Interviewer: The target is a DUF2188 domain-containing protein from Cupriavidus: MNTSANSNVHVVLSSEGYWTVAVEGVGRVTTCVSREAAIEAGTAVAQENRVVLYVHQRDGQFDWWKDYGDGGASSLN

The starting binder is a nanobody: EVQLVESGGGLVQAGGSLRLFCAASGFTSSSADLAWLRQAPGKRREWVALISPGGGTRYADSVKDRFTISRDNAKNTVSLQMNSLKPEDTAIYFCARNDDRTPALWGQGTQVTVSS

Computed backbone of the complex, before any changes:
Amino acid sequence: MNTSANSNVHVVLSSEGYWTVAVEGVGRVTTCVSREAAIEAGTAVAQENRVVLYVHQRDGQFDWWKDYGDGGASSLN
Amino acid sequence: EVQLVESGGGLVQAGGSLRLFCAASGFTSSSADLAWLRQAPGKRREWVALISPGGGTRYADSVKDRFTISRDNAKNTVSLQMNSLKPEDTAIYFCARNDDRTPALWGQGTQVTVSS
Repeated sequence: MNTSANSNVHVVLSSEGYWTVAVEGVGRVTTCVSREAAIEAGTAVAQENRVVLYVHQRDGQFDWWKDYGDGGASSLN
Repeated sequence: EVQLVESGGGLVQAGGSLRLFCAASGFTSSSADLAWLRQAPGKRREWVALISPGGGTRYADSVKDRFTISRDNAKNTVSLQMNSLKPEDTAIYFCARNDDRTPALWGQGTQVTVSS
């Protein structure tokens, strides 16, 4: 698992039709039975690594996001 | 309904600065996550900057140290200060608002064109 600050997590529908968790700079790290399962798995990864979770719609457009990090070093302790 | 309206775009020479503003009608929540994204012609929309309810910020590597996102919860605005602009920053800039795991709201966008 990539622990860098720029390894944000995406929940996205793959070209094969499966909901997946993908990590920037790494690629797909898990395939899930549903979008909801992918969100749960993606949340766990983003929380552990303190990065942003990006959740996508079926068509690939961004749906919503959640930042599990402390943001920027200059604006937080 | 809640709408987001971007402004402040325009034509600027490389090396110049612009400040974008995004105003929201009808909501006052300080708990929203706010963002700026951009989309260049023929390219996918990309994240530019994020600001959390507590004021924490994140930036795309391509704009770090040149762009600053800020929020004014009393005025329901988010802004993006863009310095040292490059032709590569040419894009339609969108603001976005996300209320904890609900579909984000997007503005119509404002054009920024940076001439070489």

Where do they meet?

Designer: Mainly along the target's strands. Target W65 contacts binder D33, A35, W47, L50, A96 and N98, while target F62 meets binder L37, W47 and W106. Numbering runs sequentially along each chain, without an antibody scheme. All structures here are computer models, and the effects on binding are predicted from them rather than measured.

Interviewer: What happens with L to R at position 50 and T to Q at position 102 of the binder?

Designer: By the model, that design is far less likely to bind. Binder L50, in CDR2, rests against target V52 and W65, while T102 in CDR3 only grazes the target. The variant has no reliable placement, possibly because arginine brings a charge into a hydrophobic patch.

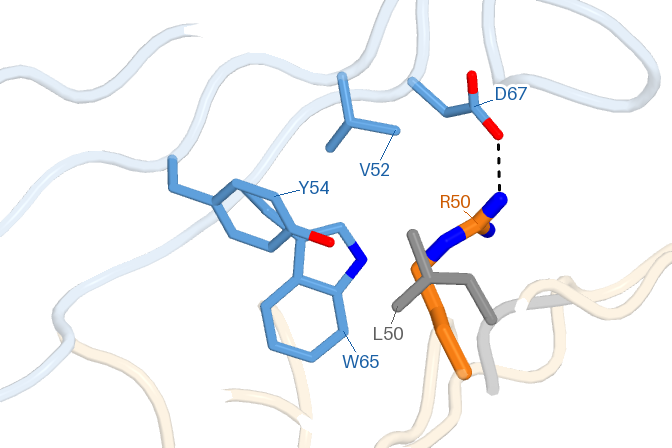
L to R at position 50 near target V52, Y54 and W65, with the old side chain gray, the new one orange and target residues blue. Each close-up shows one of several predicted models, with close polar atoms joined by dashes; the description keeps to bonds found in a majority of the models.

Interviewer: And L to Y at position 50 with P to F at position 103?

Designer: Binding is predicted to be much less likely than at the start. Binder P103 only brushes target D63, and neither new ring can be placed with confidence. Tyrosine may be too bulky for leucine's spot against target V52 and W65.

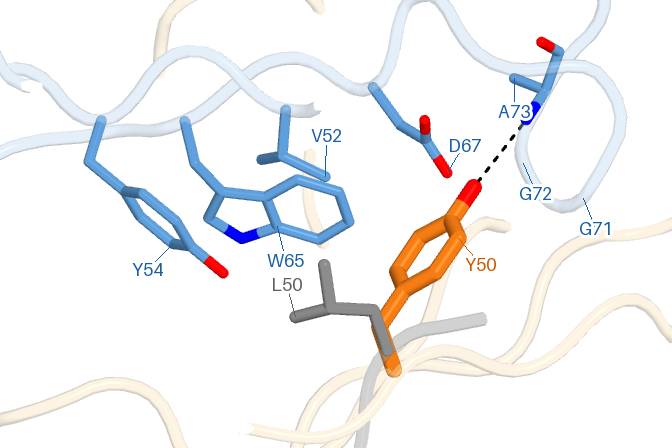
L to Y at position 50 near target V52, Y54 and W65.

Interviewer: What about G to Y at position 56 and A to V at position 96?

Designer: The model makes this far less likely to bind. Binder G56 skims the target's D70 to G72 loop, and A96 sits against target W65. No dependable complex emerges, but both mutations add bulk, so either could crowd the interface.

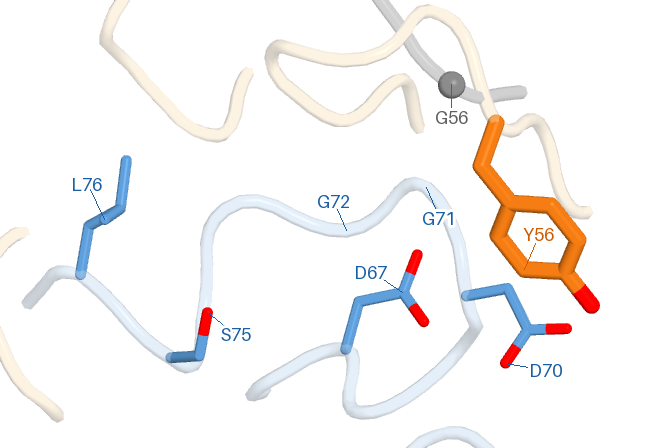
G to Y at position 56 near target D70, G71 and G72.

Interviewer: In CDR3, how do D to L at position 100 and P to L at position 103 fare?

Designer: The design is less likely to bind, by the model, so the start remains the best design so far. The original residues hardly reach target K66 and D63, respectively, and the variant's placement is uncertain. The contacts don't explain the drop.

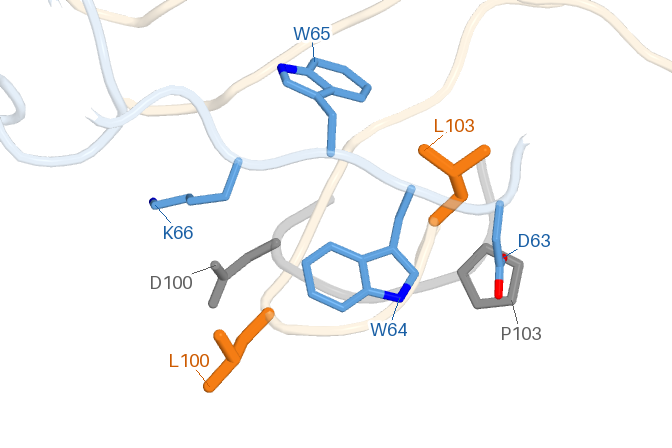
D to L at position 100 and P to L at position 103 near target D63 to K66.

Interviewer: Take R to I at position 58 with N to F at position 98.

Designer: Predicted binding becomes far less likely. Binder R58 forms a salt bridge with target D67 and a hydrogen bond to the backbone of target R50, while binder N98 bonds to the backbone of target W65. The new contacts are unclear, but neither hydrophobic side chain can supply those bonds.

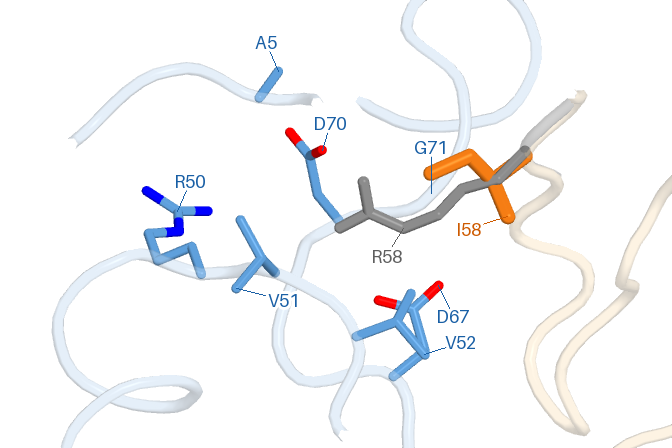
R to I at position 58, overlaid on the earlier pose, near target R50, V52 and D67.

Interviewer: Suppose L to Y at position 50 comes with R to S at position 101?

Designer: That is much less likely to bind, by the model, and has no convincing arrangement. Serine may be too short to keep binder R101's contact with target W64. Both designs containing Y50 fare badly, which casts suspicion on tyrosine without isolating it.

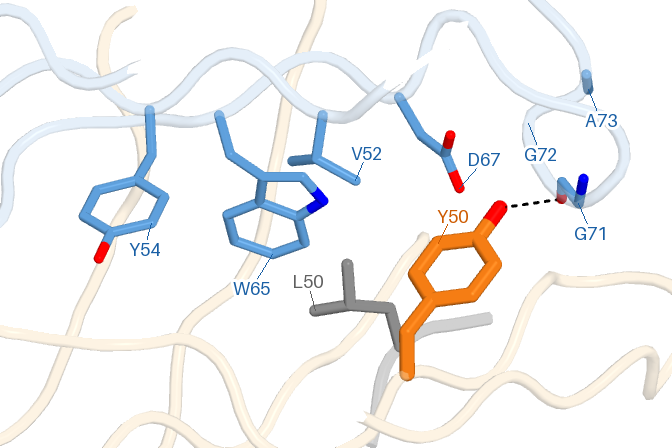
L to Y at position 50 beside target V52, Y54 and W65.

Interviewer: What of S to N at position 52 and G to S at position 56?

Designer: The model finds this far more likely to bind, making it the best design so far. Binder S52 has no stable contact, whereas N52 hydrogen-bonds to the backbone of target D67 and G69, plausibly because its amide reaches farther. Binder S56 settles against target G69, and binder D33 gains contact with target K66 and a bond to the D67 backbone. Both mutations carry forward.

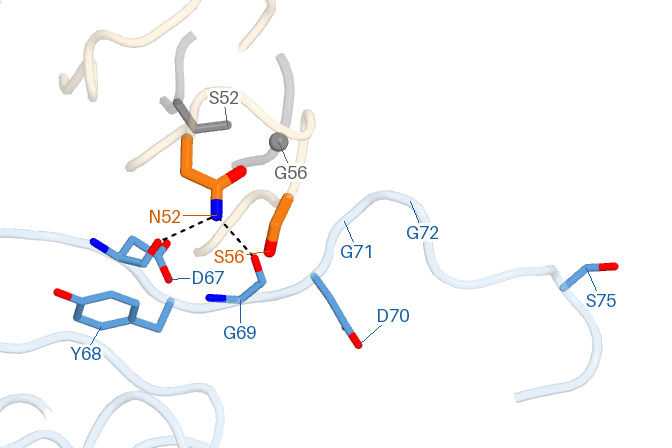
S to N at position 52 and G to S at position 56 near target D67 to G72.

Interviewer: From there, what about N to S at position 52 and G to S at position 54?

Designer: Binding is far less likely in the prediction. Both serines hydrogen-bond to target D70, where G54 had no steady partner, but the bonds from binder N52 and D33 to the target backbone disappear. Those backbone bonds seem to matter more than their replacements.

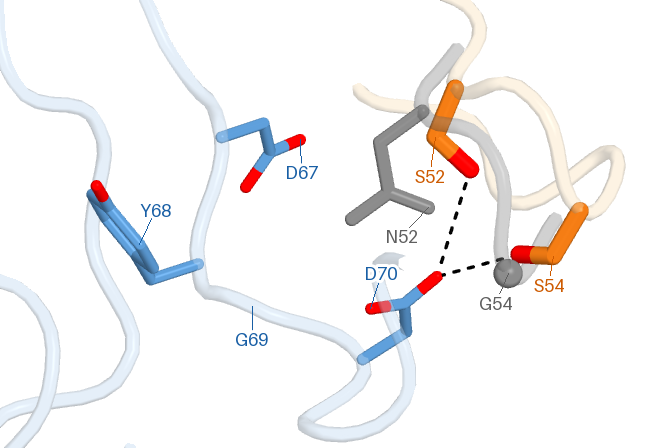
N to S at position 52 and G to S at position 54 near target D67, G69 and D70.

Interviewer: And L to K at position 34 with L to M at position 50?

Designer: This is more likely to bind, by the model, and becomes the best design so far, with both mutations kept. Binder L50 at this stage contacts only target V52, but M50 also reaches Y54, W65 and L76. Binder S56 gains a bond to the backbone of target G71. Position 34, in CDR1, grazes target W65 either way, so flexible methionine filling the patch is the likelier cause, though it isn't isolated.

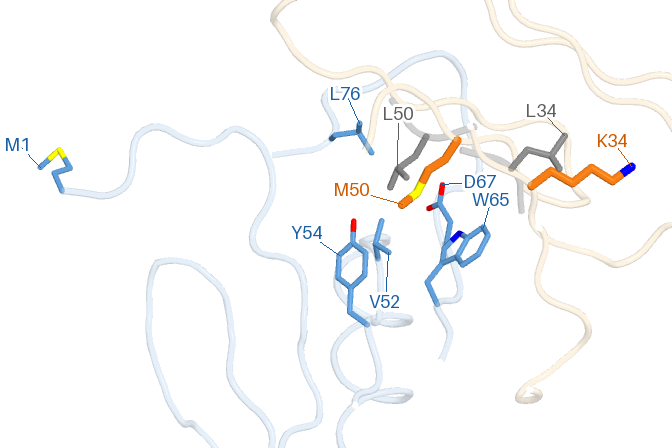
L to K at position 34 and L to M at position 50 near target V52, Y54, W65 and L76.

Interviewer: How about D to W at position 33 and R to M at position 101?

Designer: The model rates it far less likely to bind. Binder D33 forms a salt bridge with target K66 and bonds to the D67 backbone, while binder R101 leans on target W64. The variant can't be placed reliably, perhaps because tryptophan replaces a small acid with a large, uncharged ring system.

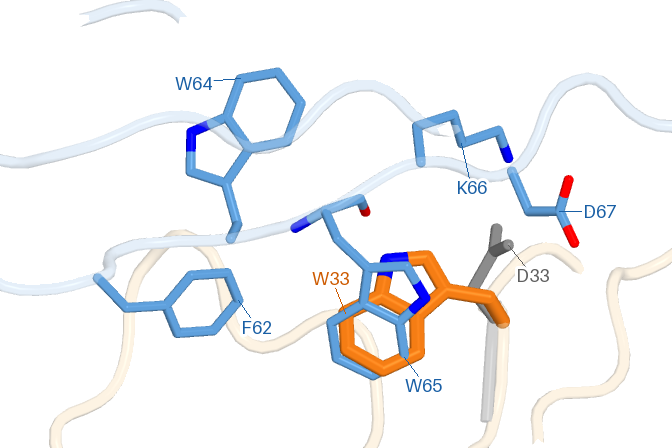
D to W at position 33, overlaid on the earlier pose, near target W65, K66 and D67.

Interviewer: What do S to R at position 56 and R to K at position 58 do?

Designer: They make predicted binding much less likely. Binder R56 takes over R58's links to target R50 and D67, leaving K58 touching only target V52. The binder shifts, its M50 loses target V52 and L76, and its T57 loses a backbone bond with target S74. Relocating the salt bridge apparently doesn't preserve the surrounding fit.

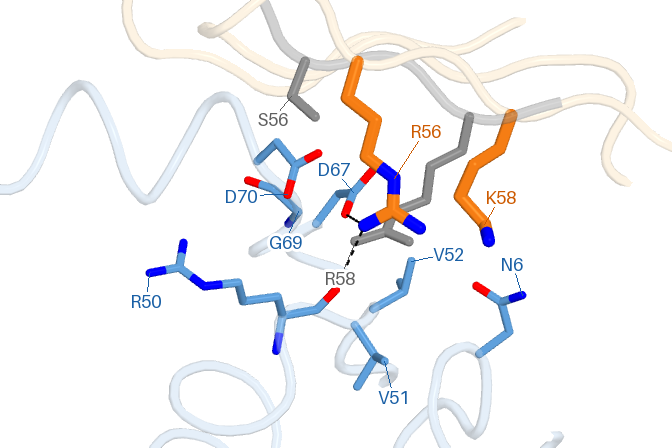
S to R at position 56 and R to K at position 58 near target R50, V52 and D67.

Interviewer: Consider D to F at position 33 with N to H at position 52.

Designer: By the model, it is far less likely to bind, with no trustworthy placement. Both original residues hydrogen-bond to the backbone of target D67. Phenylalanine's side chain cannot, and histidine may not match asparagine's geometry.

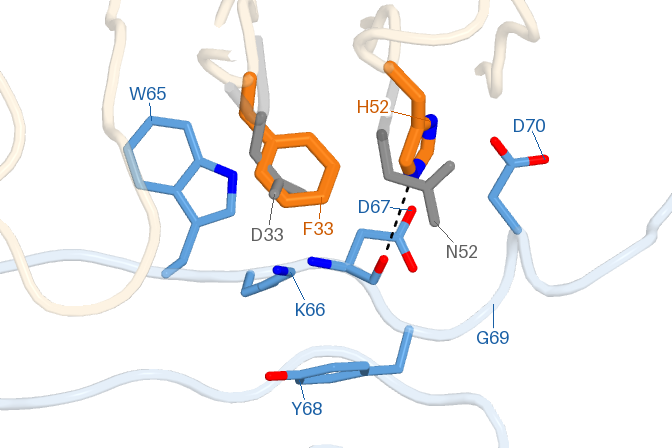
D to F at position 33 and N to H at position 52 near target K66, D67 and G69.

Interviewer: And R to L at position 58 with R to L at position 97?

Designer: Binding is predicted to be far less likely. Binder R97 scarcely meets target W65, whereas R58 keeps its polar bonds and also lies along target S74 to L76. The leucines' contacts are uncertain, but losing R58 seems the greater cost.

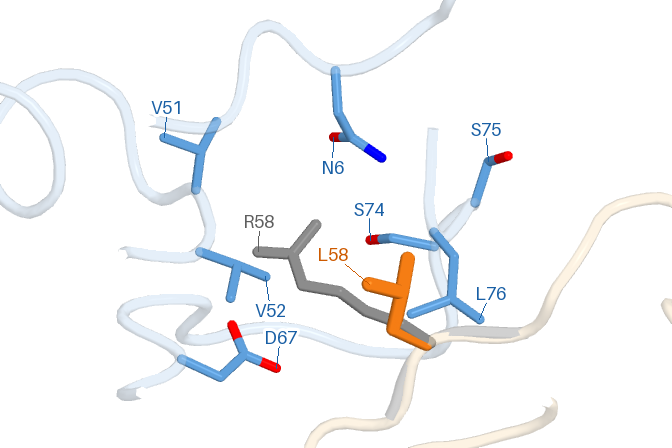
R to L at position 58, overlaid on the earlier pose, near target V52, D67 and S74 to L76.

Interviewer: What about R to Q at position 101 and T to G at position 102?

Designer: It is about as likely to bind, by the model, and neither mutation is kept. Binder Q101 still rests on target W64 and adds a backbone hydrogen bond there, while position 102 stays peripheral. A positive charge at 101 appears dispensable.

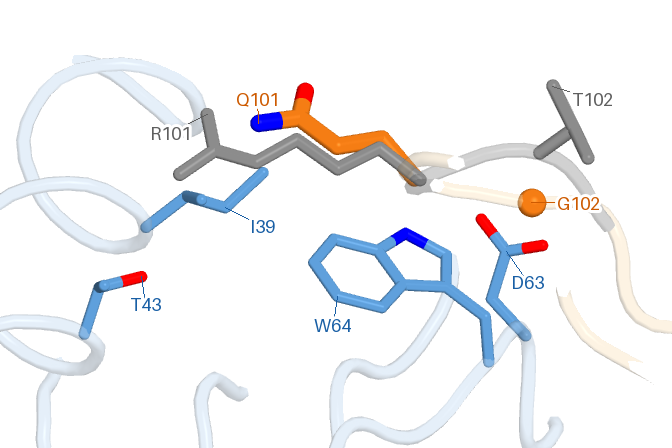
R to Q at position 101 and T to G at position 102 near target D63 and W64.

Interviewer: How do T to S at position 57 and N to F at position 98 fare?

Designer: The model finds binding much less likely and settles on no clear complex. Binder T57 pairs with target S74 through its backbone, which serine could also do. I therefore suspect phenylalanine, which may crowd target W65 while removing N98's hydrogen bond.

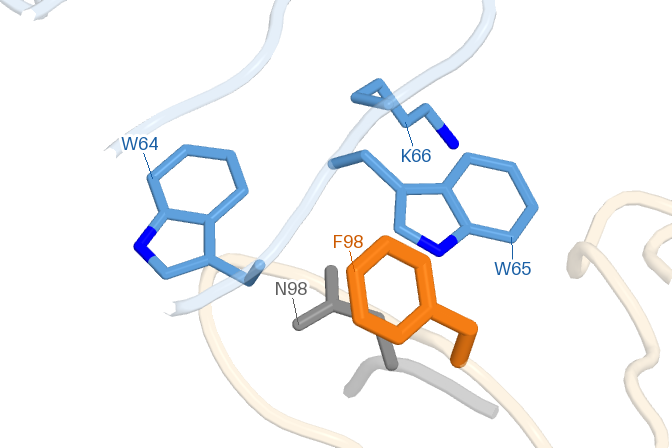
N to F at position 98 near target W64, W65 and K66.

Interviewer: And M to L at position 50 with S to R at position 56?

Designer: That design is far less likely to bind, by the model. Binder L50 keeps target V52 and W65 but misses Y54 and L76. Binder R56 trades serine's bond with target G71 for a salt bridge with D70. The binder shifts, and its D33 and N52 lose their bonds to the backbone of target D67, which may outweigh the new charge pair.

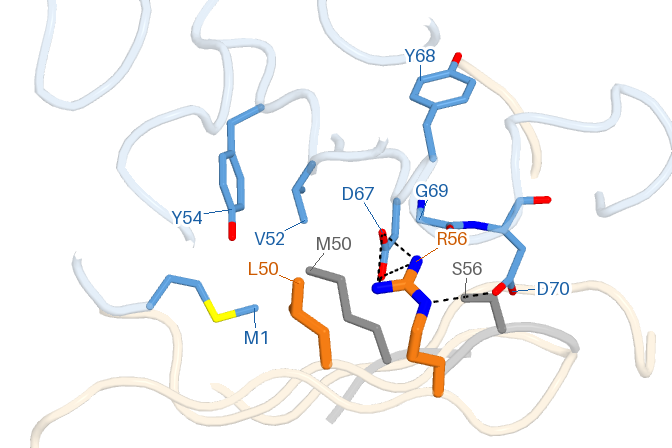
M to L at position 50 and S to R at position 56 near target V52, Y54, G69 and D70.

Interviewer: Which design comes out best overall?

Designer: The one combining L to K at position 34, L to M at position 50, S to N at position 52 and G to S at position 56: EVQLVESGGGLVQAGGSLRLFCAASGFTSSSADKAWLRQAPGKRREWVAMINPGGSTRYADSVKDRFTISRDNAKNTVSLQMNSLKPEDTAIYFCARNDDRTPALWGQGTQVTVSS

By the model, it is far more likely to bind than the start, and its interface is confidently predicted.

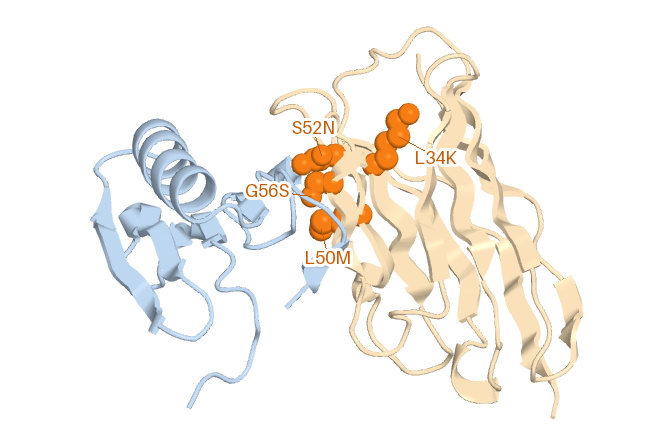
The whole final complex, with the target pale blue, the binder pale orange and side chains that differ from the start as orange spheres.

Interviewer: So what does this target want from a binder?

Designer: The predictions favor hydrophobic cover over target V52, Y54, F62 and W65, supplied by binder W47 and W106, flexible M50, and small A35 and A96. Around that patch, they favor compact polar side chains that bond to the target's backbone, namely binder D33, N52, S56 and N98. Binder R58 pairs with target D67 and binder D33 with target K66, while the backbone of binder T57 and Y59 pairs with the target's C-terminal stretch.

They disfavor designs with arginine or tyrosine at binder positions 50 or 56, aromatic rings at 33 or 98, or replacements for N52 or R58. Because the mutations come in pairs, each single-position preference remains an inference.